Student: The target is a Cro/Cl family transcriptional regulator from Betaproteobacteria, possibly just one domain of it.

Target sequence: MDKLRTYLNSMAPEKQEEFARRCGTTLGYLRKAISADQQFDVQLCINIEVESMGAVRCEHLRPKVTWSKLRGSAVVA

Starting binder: QNFSLSFLELIAEAMRRNPDLFPEMTGEGDEAFLRRLRQLERNPSVSPGLREQIRVDREMMEELLADEQ

Predicted starting complex, target first:
Amino acid sequence: MDKLRTYLNSMAPEKQEEFARRCGTTLGYLRKAISADQQFDVQLCINIEVESMGAVRCEHLRPKVTWSKLRGSAVVA
Amino acid sequence: QNFSLSFLELIAEAMRRNPDLFPEMTGEGDEAFLRRLRQLERNPSVSPGLREQIRVDREMMEELLADEQ
């Protein structure tokens, strides 16, 4: 969660709200989950990593899932 | 990066293209997400290749979530 907090804090409040909307959630939900150290569901973990362009990774948000198996399912030629 | 997509990029793109199946979500949980992926797997507007890739990745994700304990 520290990486997500740091990432959000690096941008202006309006950009924080835009980021949350792109992830399919609200800034309020993100802030509540960060404060409570809540685990996000898989859909939100994926959206956060993609919309942050890799700055926040699924492994940082939900470390017990073996994300590396999913990453390897799409092979780059 | 145009030759193949990771699971994450493929699923994120599928969600963007199908907003009616993936509305704004706040904490609906993993089971709701998996049910929505199953809906995409049956959607004839999604190409057969993409539906098959989504199915394979969803089945792998279900296994990984079962092992998360």

Tutor: None of these binders has been made or tested, so every structure and binding effect is a prediction.

Student: What happens with E to D at position 63 of the binder?

Tutor: Predicted affinity is about the same. Neither acidic side chain keeps a steady contact with the target from this spot in helix 3. Elsewhere, binder T26 leaves target Y29 and binder D57 loses its hydrogen bond to target S73, apparently at little cost. The starting design remains the running best.

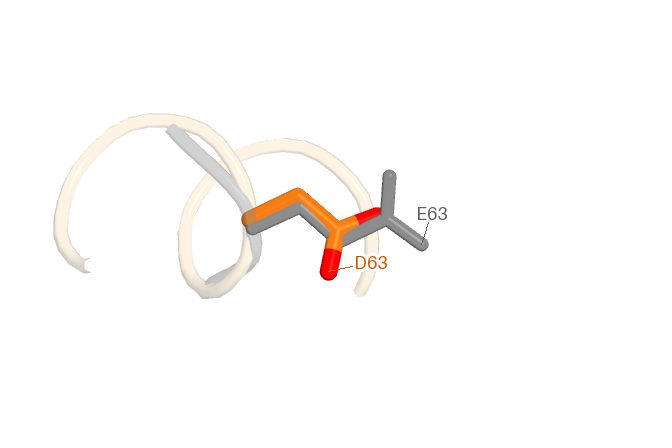
E to D at position 63, with no target residue near enough to draw; close-ups show the old side chain in gray, the new in orange and target residues in blue. Throughout, dashed lines are the polar contacts of just the one model drawn; the discussion ignores those that don't recur across predictions.

Student: And N to P at position 2?

Tutor: Predicted binding hardly changes, so the swap is dropped. In the binder's opening loop, N2 has no lasting contact, and proline only grazes target R57. Its ring restricts the backbone, which this end of the chain seems to tolerate.

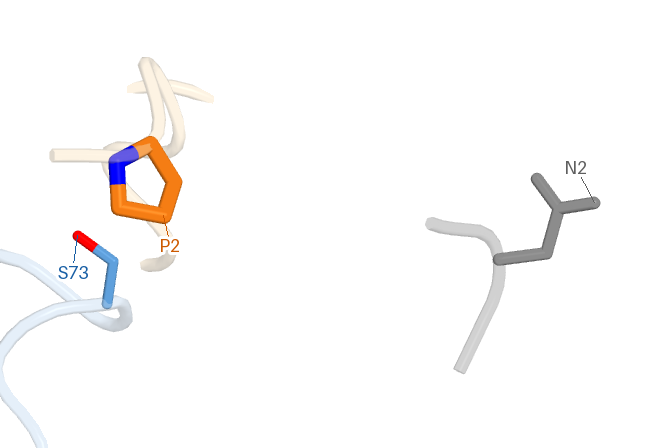
N to P at position 2, with the old binder laid onto the new pose and target S73 drawn.

Student: How does D to Q at position 57 fare?

Tutor: It comes out level in the prediction and is not kept. Binder D57, in helix 3, hydrogen-bonds to target S73, whereas the longer, neutral glutamine just brushes target L70. That suggests the bond contributes little.

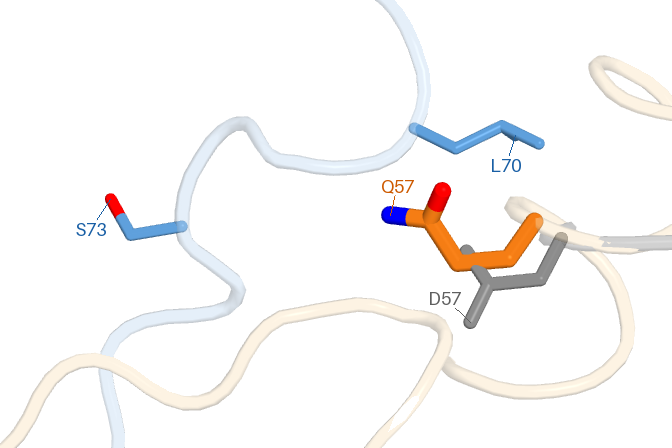
D to Q at position 57, with target L70 and S73.

Student: What about D to E at position 57?

Tutor: Again, predicted affinity holds steady. Glutamate keeps the charge but is a carbon longer, and it trades the hydrogen bond for glancing contact with target L70 and S73. Neither aspartate's length nor its charge looks essential, and the running best is unchanged.

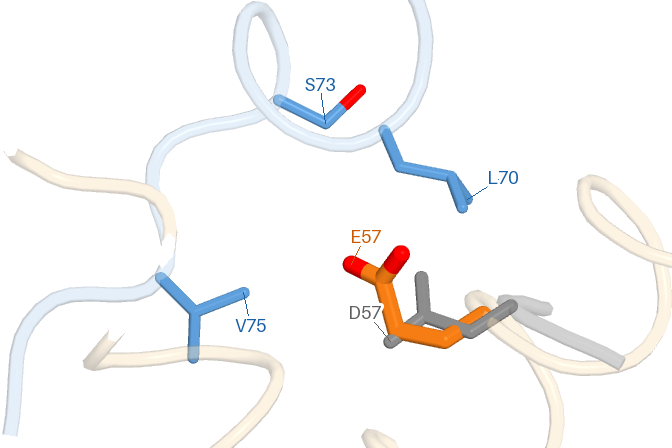
D to E at position 57, with target L70, S73 and V75.

Student: What does E to P at position 24 do?

Tutor: Predicted binding stays much as it was. Binder E24, in the loop after helix 1, rests against target T25, while proline only skims target G24. The salt bridge from binder R16 to target E51 also goes, as does the packing of binder T26 on target Y29. The contacts don't explain why these losses cost so little. The swap is left out.

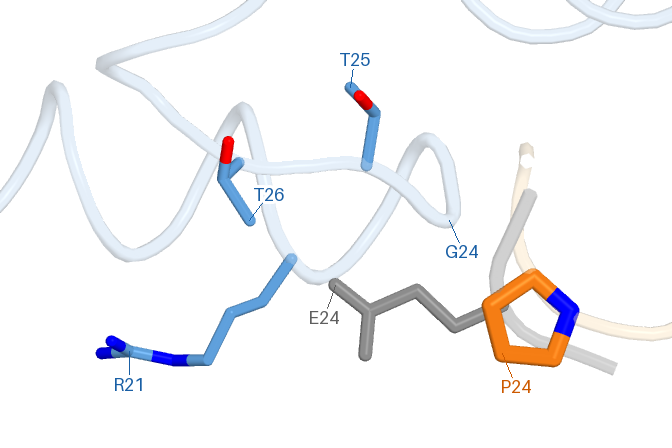
E to P at position 24, with target R21, G24, T25 and T26.

Student: And M to V at position 60?

Tutor: The mutant ties with the running best in the prediction and does not replace it. From helix 3, binder M60 lies against target K69 and L70. The shorter valine reaches only L70, and binder D57 loses its bond to target S73. Hydrophobic contact with the leucine may be all this position needs here.

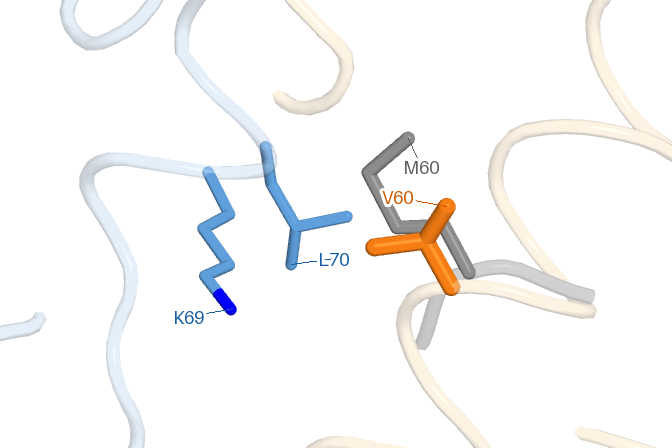
M to V at position 60, with target K69 and L70.

Student: How about E to D at position 24?

Tutor: There is no real change in predicted affinity, so E24 stays. Aspartate gives up the packing on target T25 and just grazes target G24. As with proline, binder R16 parts from target E51 and binder T26 from target Y29. The starting design seems indifferent to glutamate's extra reach.

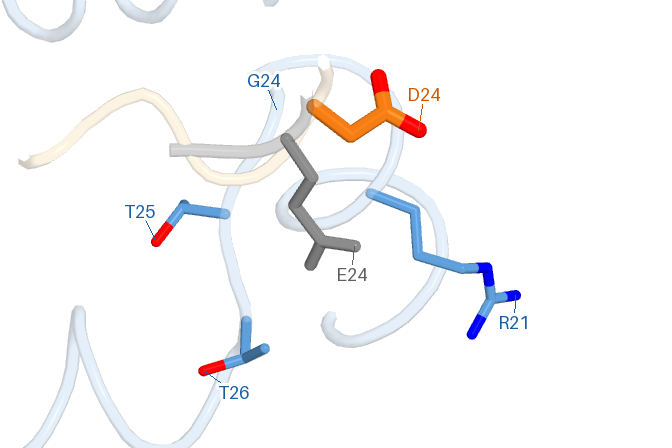
E to D at position 24, with target R21, G24, T25 and T26.

Student: What comes of G to L at position 27?

Tutor: Predicted binding is about as strong as before, and the swap is set aside. This loop glycine scarcely meets target Y29, whereas leucine packs against the tyrosine, a natural partner for a greasy side chain. But binder T26 loses Y29, binder M25 loses target Q43, and binder D57 loses its bond to target S73. The gain and the losses may cancel.

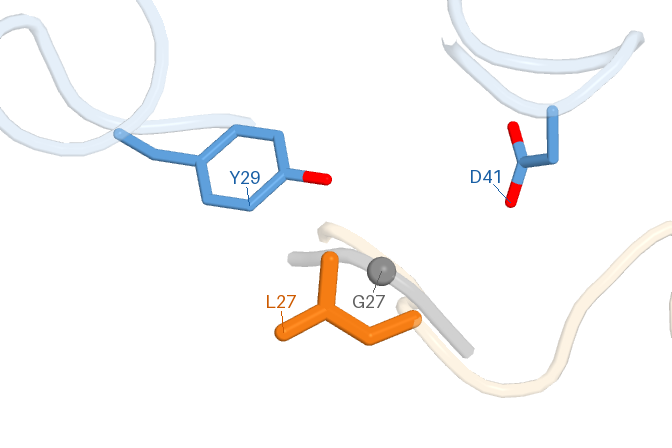
G to L at position 27, with target Y29 and D41.

Student: What about I to M at position 11?

Tutor: Predicted affinity rises sharply, and this mutant becomes the running best. In helix 1, isoleucine grazes target I46, while methionine grazes target Q43, and the binder settles into a different pose. Binder R16 now packs on target R22, and binder M61 on target Q43. Meanwhile binder A12 leaves target V50, binder F33 leaves target V42 and I46, and binder D30 comes close to the like-charged target D41.

Student: Why would such a light touch matter?

Tutor: The contacts alone don't account for it. Methionine is unbranched and more flexible than isoleucine, so it may let the whole binder seat itself differently.

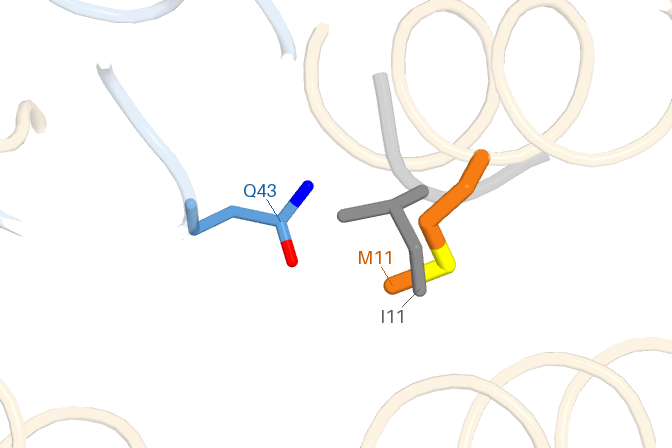
I to M at position 11, with the old binder laid onto the new pose and target Q43 drawn.

Student: With M11 in place, what does D to P at position 67 do?

Tutor: Predicted binding is much weaker, so D67 stays. At the end of helix 3, that aspartate packs against target K69 and forms a salt bridge with it. Proline makes no steady contact, the pose moves, and binder E68 loses its salt bridge to target R62 and its packing on target K64 and V65. The missing charge could be responsible, as could proline's disruption of the helix.

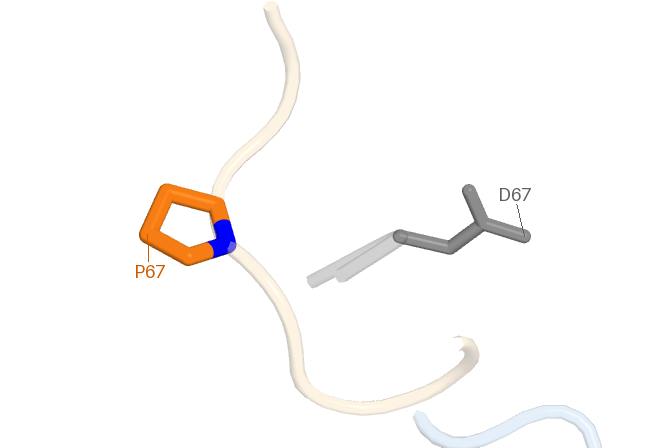
D to P at position 67, with the old binder laid onto the new pose and no target residue near enough to draw.

Student: And E to Q at position 24?

Tutor: It comes out far behind in the prediction and is discarded. In the running best, binder E24 lightly touches target G24, T25 and T26. Glutamine packs on G24, but the pose shifts. Binder M25 loses its packing on G24 and its backbone hydrogen bond to T25, and binder R16 leaves target R22. New packing by binder F7, A12 and F33 evidently doesn't compensate.

Student: Does that position need a negative charge, then?

Tutor: That doesn't follow, since uncharged proline was tolerated in the starting design. The pose adopted with M11 may simply be more sensitive to this loop.

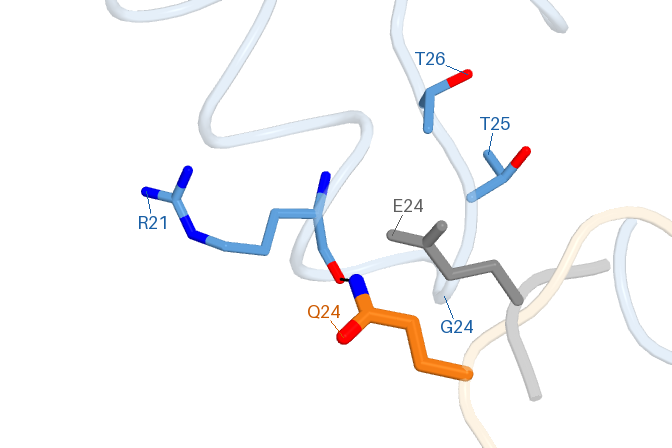
E to Q at position 24, with target R21, G24, T25 and T26.

Student: How does G to N at position 29 turn out?

Tutor: Predicted affinity falls steeply, so the glycine is retained. Just before helix 2, its backbone hydrogen-bonds to target D41, which asparagine only brushes. The binder repositions, gaining contacts with target E49, V50 and V42, while binder M61, L64 and D67 come off target Q43, W67 and K69, respectively. Glycine probably allows a close approach or a backbone shape that asparagine cannot match.

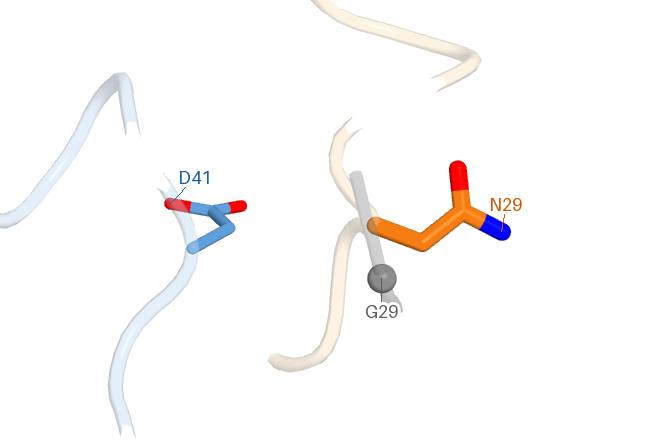
G to N at position 29, with target D41.

Student: What happens with R to A at position 16?

Tutor: Predicted binding is far weaker, and the running best stands. From helix 1, binder R16 forms a salt bridge with target E51, packs on target R22 and hydrogen-bonds to that residue's backbone. Alanine lacks the reach and charge for this, and the mutant cannot be placed on the target with any confidence. The arginine looks like an anchor, though the swap doesn't reveal which interaction matters most.

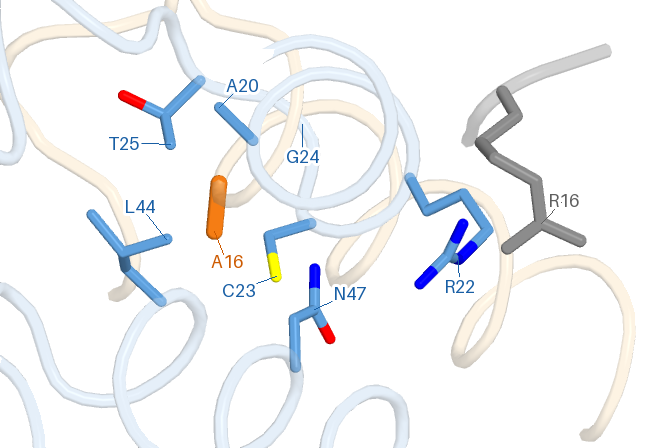
R to A at position 16, with the mutant laid onto the earlier pose and target A20, R22, C23, G24, T25, L44 and N47 drawn.

Student: And S to P at position 47?

Tutor: The mutant falls well behind in the prediction and is not carried forward. Neither residue holds a contact with the target from this loop, so the effect is presumably indirect, perhaps through proline altering the approach to helix 3. The pose changes: binder F7 and L8 gain packing, but binder R16 loses target R22 and E51, and binder M61 loses target Q43.

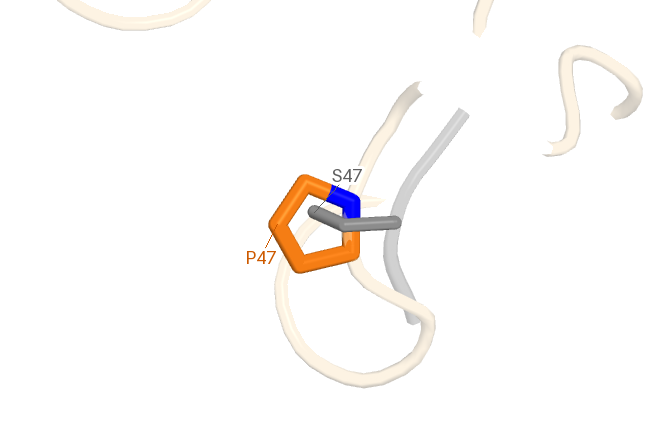
S to P at position 47, with the old binder laid onto the new pose and no target residue near enough to draw.

Student: What does E to D at position 63 do now that M11 is present?

Tutor: Predicted binding is stronger, making this the new running best. Binder E63 only grazes target K69, but aspartate packs against it and forms a salt bridge. The shorter side chain seems to put the charge where the lysine can meet it. This swap made no difference in the starting design, so its value likely depends on the pose that came with M11.

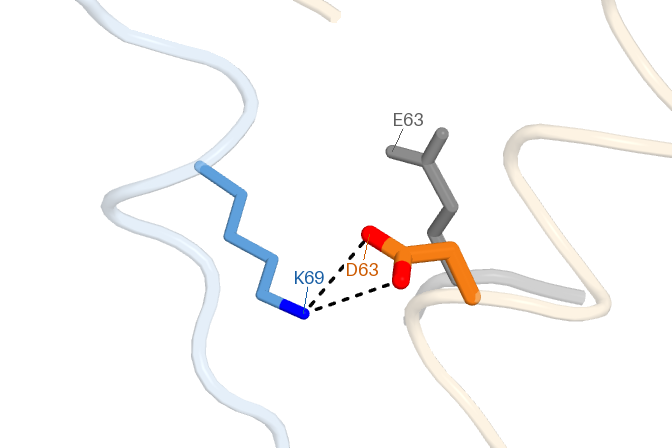
E to D at position 63, with target K69.

Student: How about D to A at position 67?

Tutor: Predicted affinity drops a long way, and the aspartate stays. Binder D67's packing and salt bridge with target K69 vanish, and alanine finds no steady partner. In the shifted pose, binder F7, L8 and M11 gain packing, while binder E9, R16 and M60 leave target V50, R22 and I46, respectively. Alanine suits a helix, so losing the interaction with K69 is the simplest explanation for both this result and the proline one.

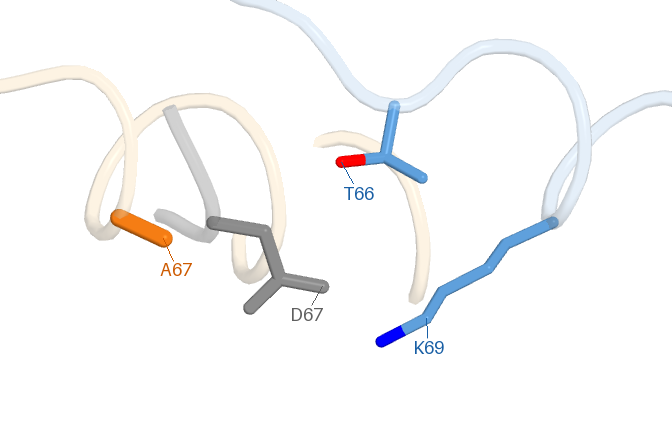
D to A at position 67, with target T66 and K69.

Student: Which design is best overall?

Tutor: The one carrying I to M at position 11 and E to D at position 63. It comes out far ahead of the start in the prediction, with a confidently modelled interface.

Final binder: QNFSLSFLELMAEAMRRNPDLFPEMTGEGDEAFLRRLRQLERNPSVSPGLREQIRVDREMMEDLLADEQ

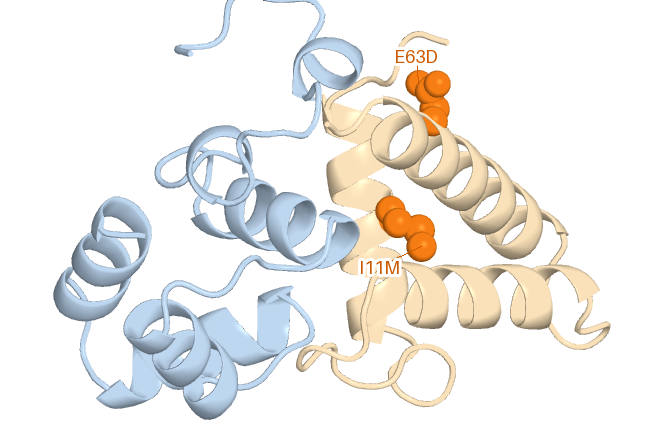
The final complex, with the target in pale blue, the binder in pale orange and the side chains that differ from the start as orange spheres.

Student: So what does this target want from a binder?

Tutor: The predictions favor methionine at binder position 11, arginine at 16 to reach target R22 and E51, glycine at 29 beside target D41, and aspartates at 63 and 67 to pair with target K69. Binder D30 and E68 also form salt bridges with target R62.

Hydrophobic side chains supply much of the remaining modelled interface. Binder L8 and M60 meet target I46, binder M61 and L65 cover target V42, and binder F3, M60 and L64 lie against target L70. Binder M15, M25 and F33 pack on target Q43. Of these binder positions, only 60 was varied, so their individual importance is uncertain.

With M11 present, the predictions argue against alanine at 16, glutamine at 24, asparagine at 29, proline at 47, and proline or alanine at 67. Positions 2, 27, 57 and 60 tolerated their swaps in the starting design, but positions 24 and 63 suggest that such tolerance may not carry over once the pose changes.